# Designing a nanobody against a YdhG-like domain-containing protein

Target, from Alphaproteobacteria: MPAAFKDAAVQAVFDQYEADVRDKLLSLRDLIFDQAALIPSVGPLSESLKWGQPAYHPVANRIGTTVRLDAIPGSGGAVALYVPCSTTLISDILTRYPDVFDSQGKRALVFAPDTPIPESELRHGIAMALTYHRRNVL

Starting nanobody, numbered sequentially: EVQLVESGGGLVQTGDSLRLSCAASGSISSLGIMAWFRQAPGKQRELVARVRGSTFPIYADFAKVRFTISRDTAKQTVYLQMSSLRPEDTAVYYCAVNDLDVDYWGQGTQVTVSS

Predicted complex (target, then binder):
Amino acid sequence: MPAAFKDAAVQAVFDQYEADVRDKLLSLRDLIFDQAALIPSVGPLSESLKWGQPAYHPVANRIGTTVRLDAIPGSGGAVALYVPCSTTLISDILTRYPDVFDSQGKRALVFAPDTPIPESELRHGIAMALTYHRRNVL
Amino acid sequence: EVQLVESGGGLVQTGDSLRLSCAASGSISSLGIMAWFRQAPGKQRELVARVRGSTFPIYADFAKVRFTISRDTAKQTVYLQMSSLRPEDTAVYYCAVNDLDVDYWGQGTQVTVSS
Repeated sequence: MPAAFKDAAVQAVFDQYEADVRDKLLSLRDLIFDQAALIPSVGPLSESLKWGQPAYHPVANRIGTTVRLDAIPGSGGAVALYVPCSTTLISDILTRYPDVFDSQGKRALVFAPDTPIPESELRHGIAMALTYHRRNVL
Repeated sequence: EVQLVESGGGLVQTGDSLRLSCAASGSISSLGIMAWFRQAPGKQRELVARVRGSTFPIYADFAKVRFTISRDTAKQTVYLQMSSLRPEDTAVYYCAVNDLDVDYWGQGTQVTVSS
């Protein structure tokens, strides 16, 4: 079951995307909540807006980092999963999965329209983001 | 570095329209977000609207019907057209940019809507 929206402002932002873009972004949202639920140390997620972008991080401090979702302008329906550019996450994910993802610099995994999301690999990448500040312990 | 200069604020009556402008200096990447935020007395700063590249704008619920954000990419200028203004729209309106994880803020322009 998809996670219910608790913040009407976040739901309103999803409602403003075009249908195909919205569906893909909701699929990414589902994966983020699914991974958080599978990792006990992550605990509850905060869902909010950063610059009008849906944003997700563990409520508890010093566990993971913020994951943001948005459409890519001028792309015919591509979307992105963003992480802070100060992290090593994009490099780490691409090193682990060298032929799986498209990326933009140090800050985004990019998902083209009409291409299936690589769910198994992405679930691991999301787990890495949600546990980022605990990765040196693990 | 990006610098932001707002203009167009002022004192208006309930029901009036007002157009805010913001000129950005410096370079904003093609994926940069240009936005308007507002902060009413005693309240937290809140997003009014944002635009990013060629995508459709995203609005806060209170703004969807009465406000329009637009962008002149050649001039690196963003506008906020506000119509049917109400006293609860009274706030400092800030032009803002998020680009490559760096936030830039204007000084803000006061909008006061009297009854």

All structures and binding outcomes here are computed predictions, and none has been measured.

## Round 1

Problem: The starting nanobody is our first template. Its CDR2 Phe56 makes no steady target contact. Does replacing phenylalanine 56 with leucine help, hurt or leave binding unchanged?

Solution: It is predicted to help, and Leu56 enters the template. Leucine packs against target Glu18, and binder Thr55 gains contact with target Ala71. The smaller side chain may fit more easily.

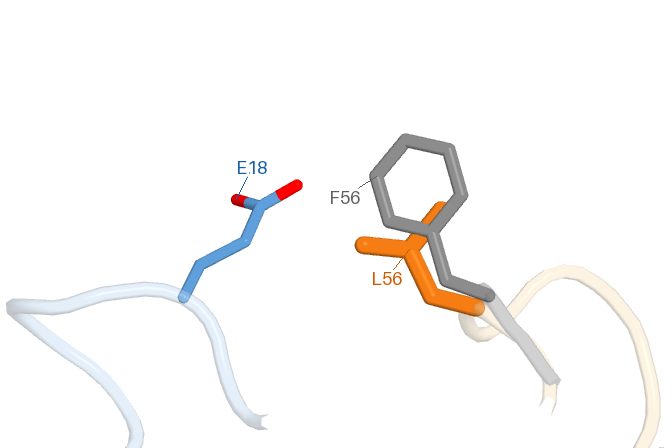
Phenylalanine 56 to leucine beside target Glu18, with the old side chain gray, the new orange and the target blue. Throughout, dashed lines are the polar contacts of just the one model drawn; the discussion ignores those that don't recur across predictions.

## Round 2

Problem: Binder Arg52 (CDR2) salt-bridges target Asp70, contacts Ala71, Pro73 and Tyr82, and lies near Arg107. Binder Asp103 (CDR3) touches target Trp51. How do arginine 52 to isoleucine and aspartate 103 to alanine together affect binding?

Solution: Predicted favourability rises, and both are kept. Ile52 retains only Pro73, Ala103 still meets Trp51, and binder Ser54 and Thr55 lose contacts. Relieving repulsion from Arg107 or removing charge beside Trp51 could explain the gain, but neither replacement is isolated.

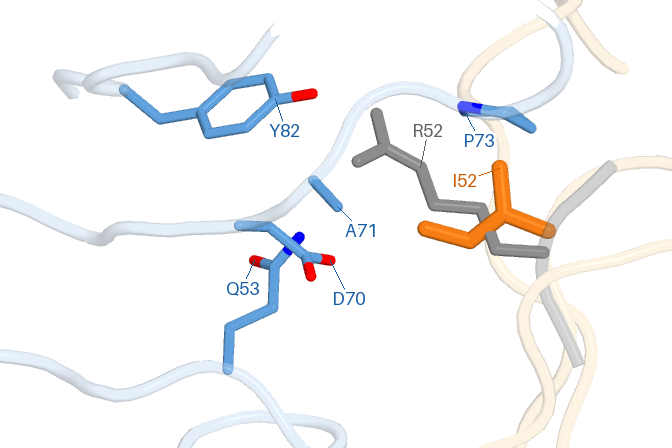
Arginine 52 to isoleucine, with target Asp70, Pro73 and Tyr82.

## Round 3

Problem: Binder Ser29 (CDR1) hydrogen-bonds to target Arg107, and binder Arg50 (CDR2) salt-bridges target Asp70. Do serine 29 to tyrosine and arginine 50 to glycine improve or worsen binding?

Solution: They greatly worsen predicted binding, so the template stands. The variant cannot be placed reliably on the target. Losing either polar anchor may be responsible.

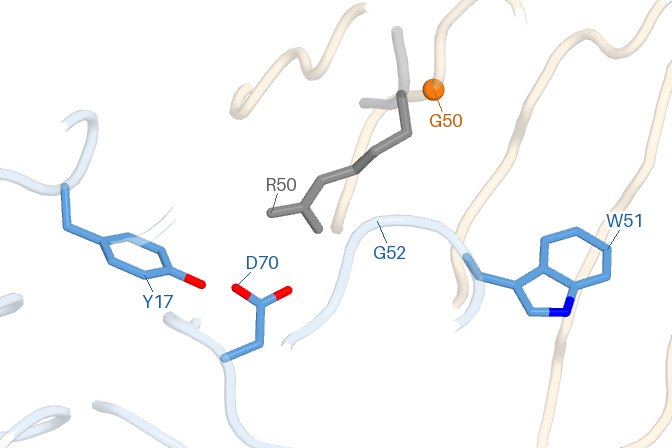
Arginine 50 to glycine, with target Trp51, Gly52 and Asp70.

## Round 4

Problem: Binder Asn98 (CDR3) rests against target Trp51. Does asparagine 98 to alanine outperform the template?

Solution: No, it is predicted to underperform and is dropped. Ala98 still touches Trp51, and binder Asp101 gains target Pro84, so the contacts leave the decline unexplained.

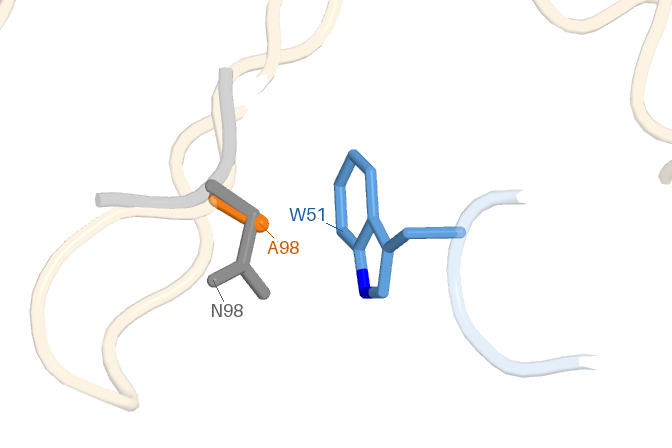
Asparagine 98 to alanine beside target Trp51.

## Round 5

Problem: Binder Gly32 (CDR1) has no stable contact, while Asn98 meets target Trp51. Rate glycine 32 to alanine with asparagine 98 to lysine: helpful, harmful or neutral?

Solution: The pair is very harmful to predicted binding and is discarded. Ala32 gains no contact, while Lys98 keeps Trp51 but approaches target Arg68, also positive. Binder Ser29 and Asp99 lose target Arg107, and binder Leu31 loses Tyr82. Repulsion or a shifted CDR1 could contribute.

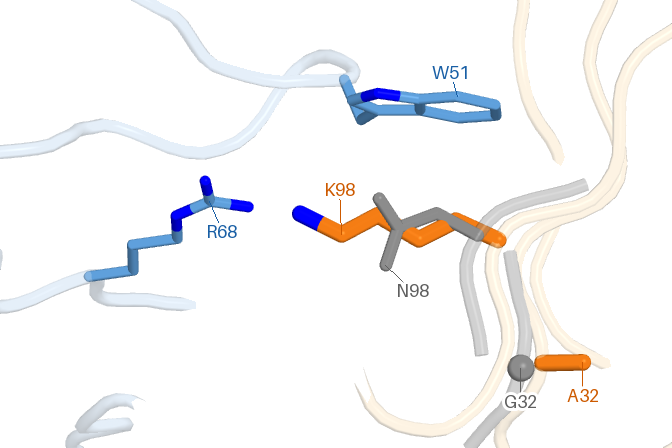
Asparagine 98 to lysine and glycine 32 to alanine, with target Trp51 and Arg68.

## Round 6

Problem: In the binder's CDR3, Asn98 touches target Trp51 and Leu100 lies against target Arg107. How is binding affected by asparagine 98 to lysine with leucine 100 to glycine?

Solution: Predicted favourability falls, and neither is kept. Lys98 retains Trp51, but Gly100 only grazes target Cys85 and Arg107. Binder Asp101 gains target Pro84 and Ser86, apparently too little to compensate. Either replacement could be at fault.

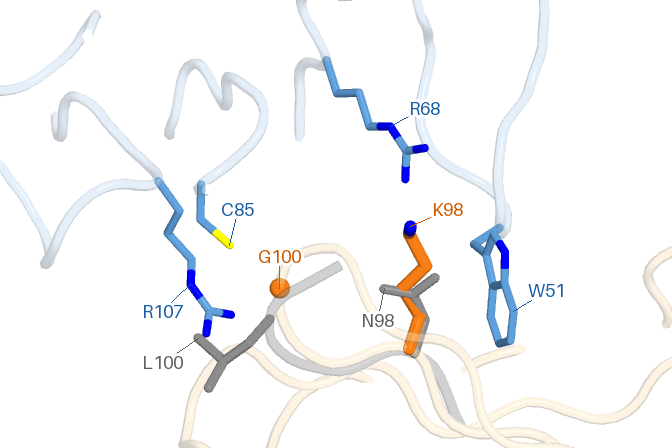
Asparagine 98 to lysine and leucine 100 to glycine, with target Trp51, Arg68 and Arg107.

## Round 7

Problem: In the current template, binder Leu56 sits against target Ala71, Ile72 and Pro73. Does leucine 56 to valine improve or worsen binding?

Solution: It worsens predicted binding, so leucine stays. Valine makes no lasting contact, probably because it is shorter and branches closer to the backbone.

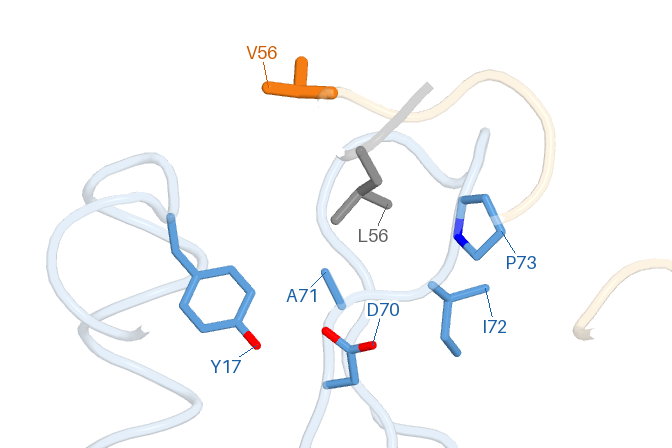
Leucine 56 to valine, with target Ala71, Ile72 and Pro73.

## Round 8

Problem: Binder Ser30 (CDR1) brushes target Pro73 and Gln104, and binder Arg50 pairs with target Asp70. Does serine 30 to phenylalanine with arginine 50 to isoleucine beat the template?

Solution: No, predicted binding is far weaker, and both are dropped. No dependable pose emerges. Both variants lacking Arg50 behave this way, suggesting its salt bridge matters, though each carries a second replacement.

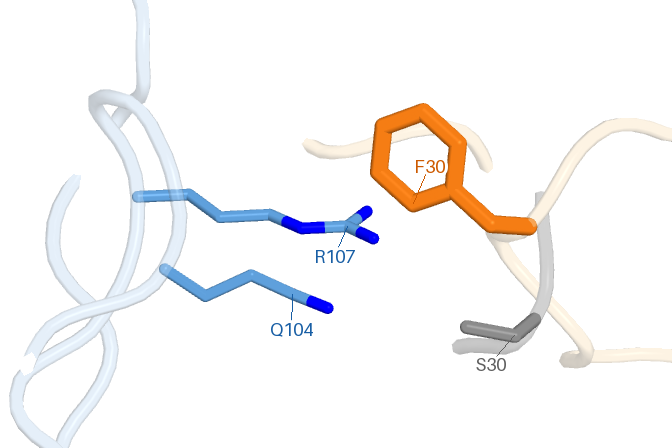
Serine 30 to phenylalanine, overlaid on the template's pose, with target Gln104 and Arg107.

## Round 9

Problem: Binder Asn98 and Leu100 contact target Trp51 and Arg107, respectively. Do asparagine 98 to valine and leucine 100 to glutamate help, hurt or do neither?

Solution: They hurt predicted binding badly and are discarded. Val98 keeps Trp51, but Glu100 merely skims Arg107 despite their opposite charges. Binder Ser29 and Leu31 lose Arg107, and Ala35 loses Trp51, while Lys64 gains target Gln16. This suggests a shifted interface, attributable to neither replacement alone.

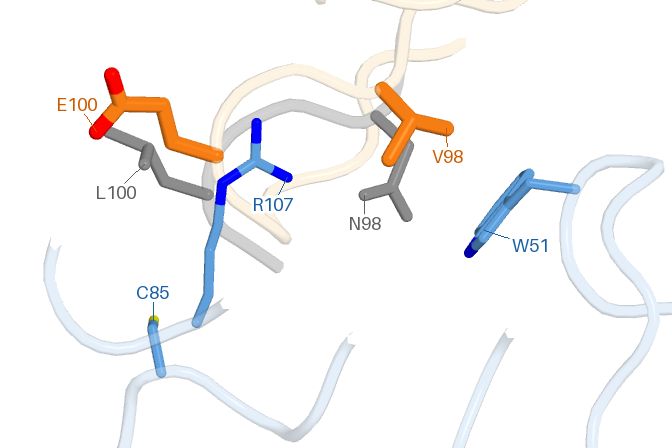
Leucine 100 to glutamate and asparagine 98 to valine, with target Trp51, Cys85 and Arg107.

## Round 10

Problem: Binder Asn98 lies against target Trp51. What does asparagine 98 to threonine do to binding?

Solution: Predicted favourability drops sharply, so asparagine stays. Thr98 keeps Trp51, and CDR3 gains contacts with target Arg107 and Tyr82, but binder Ser29 loses Arg107 and Leu31 loses both. Since every position 98 variant touches Trp51 yet fares worse, asparagine may help shape the loops.

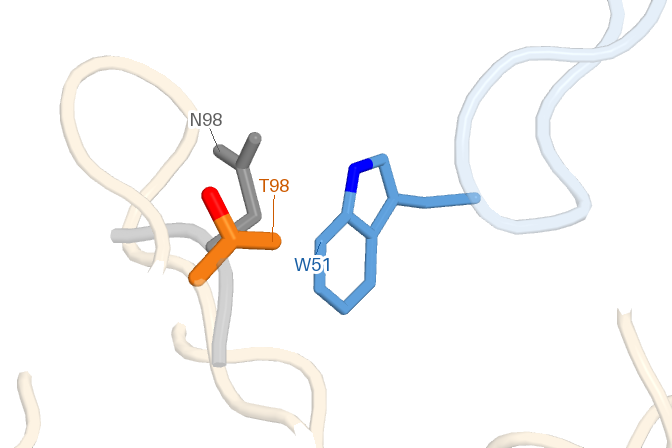
Asparagine 98 to threonine beside target Trp51.

## Round 11

Problem: Binder Leu100 leans on target Arg107. Does leucine 100 to phenylalanine improve or worsen binding?

Solution: Neither; the prediction looks neutral, and leucine stays. Phe100 keeps the contact, suggesting that either large hydrophobic side chain can cover the arginine.

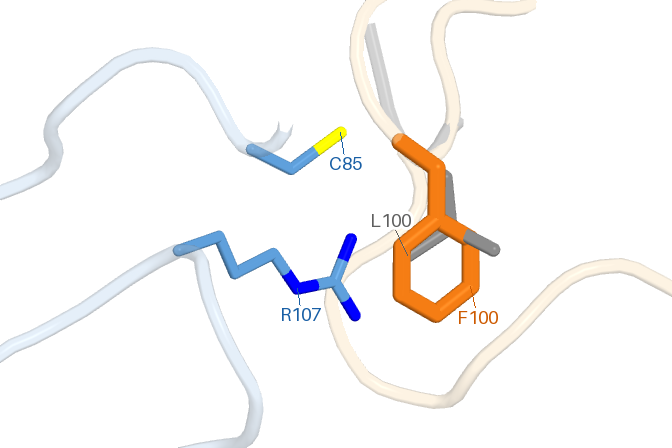
Leucine 100 to phenylalanine, with target Cys85 and Arg107.

## Round 12

Problem: Binder Leu56 touches target Ala71 through Pro73, and the backbone of binder Tyr59 (CDR2) hydrogen-bonds to target Gln16. Does leucine 56 to valine with tyrosine 59 to leucine outperform the template?

Solution: No, it is predicted to do far worse and is dropped. Val56 again loses its contacts, Leu59 keeps the backbone bond, and binder Asp61 gains target Ala12. Valine alone costs less, so losing tyrosine probably adds harm that the contacts do not explain.

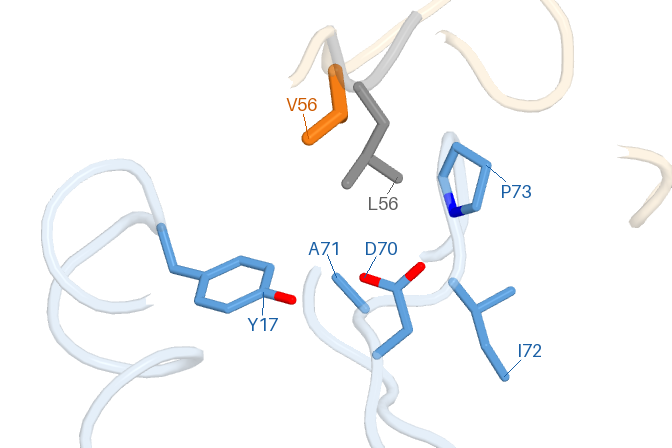
Leucine 56 to valine, with target Ala71, Ile72 and Pro73.

## Round 13

Problem: Binder Leu56 covers target Ala71, Ile72 and Pro73. Is leucine 56 to isoleucine helpful, harmful or neutral?

Solution: It harms predicted binding, so leucine remains. Ile56 touches target Glu18 instead. Isoleucine matches leucine's size but branches early like valine, so shape seems to matter.

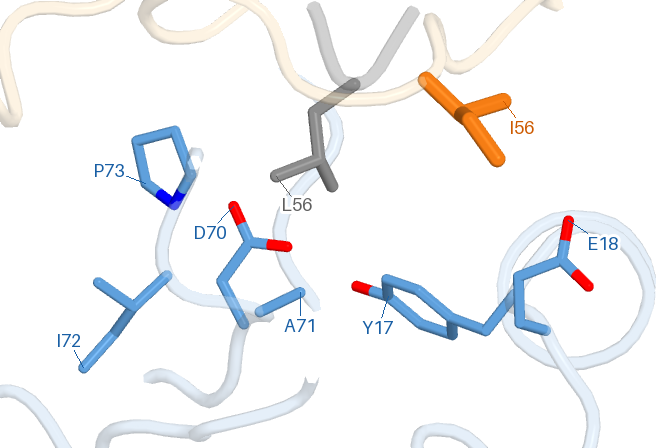
Leucine 56 to isoleucine, with target Glu18, Ala71 and Pro73.

## Round 14

Problem: Binder Pro57 (CDR2) only grazes target Gln16. How does proline 57 to lysine affect binding?

Solution: Predicted favourability rises, and Lys57 joins the template. Lysine also just grazes Gln16, but binder Arg50 gains a hydrogen bond to target Gly52's backbone, and binder Ile58 reaches target Tyr17. Removing proline's constraint may let CDR2 settle closer.

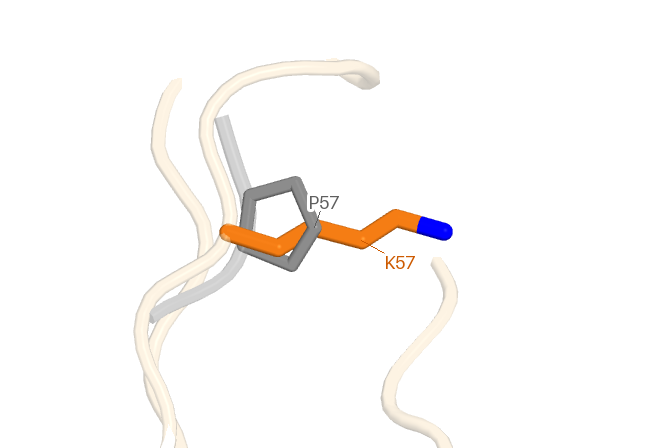
Proline 57 to lysine, with no target residue near enough to draw.

## Round 15

Problem: With Lys57 in place, binder Leu100 still meets target Arg107. Does leucine 100 to phenylalanine now improve or worsen binding?

Solution: Predicted binding is about the same, so leucine stays. Phe100 again rests on Arg107, its ring apparently adding little.

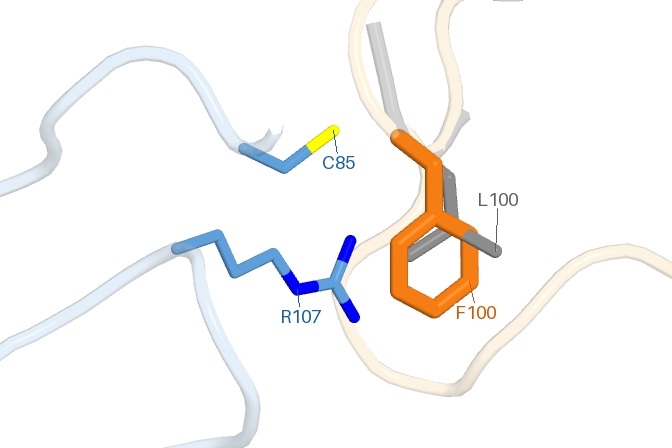
Leucine 100 to phenylalanine, with target Cys85 and Arg107.

## What the target wants

The best design carries Ile52, Leu56, Lys57 and Ala103. It has a confidently modelled interface and is predicted to bind far better than the start.

Its sequence: EVQLVESGGGLVQTGDSLRLSCAASGSISSLGIMAWFRQAPGKQRELVARVIGSTLKIYADFAKVRFTISRDTAKQTVYLQMSSLRPEDTAVYYCAVNDLDVAYWGQGTQVTVSS

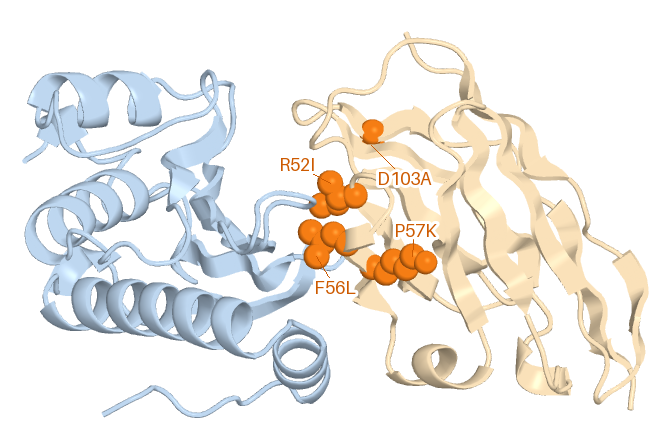
The final complex, target pale blue and binder pale orange, with changed side chains as orange spheres.

The predictions favor surrounding target Trp51 with binder Ile33, Ala35, Phe37, Ala96, Asn98, Ala103 and Trp105, a mostly nonpolar cradle. Binder Ile52 and Leu56 cover target Pro73, while Ile58 meets Val13, Gln16 and Tyr17. Salt bridges join binder Arg50, Asp99 and Asp101 to target Asp70, Arg107 and Arg68, respectively. Target Arg107 also takes a hydrogen bond from binder Ser29 and packing from Leu31 and either leucine or phenylalanine at 100.

In the binder, the predictions favor lysine over proline at 57 and disfavor phenylalanine or early branching at 56, replacing Asn98, and pulling CDR1 away from target Arg107. On evidence from paired replacements only, they also discourage removing Arg50 or Tyr59, or placing glycine or glutamate at 100.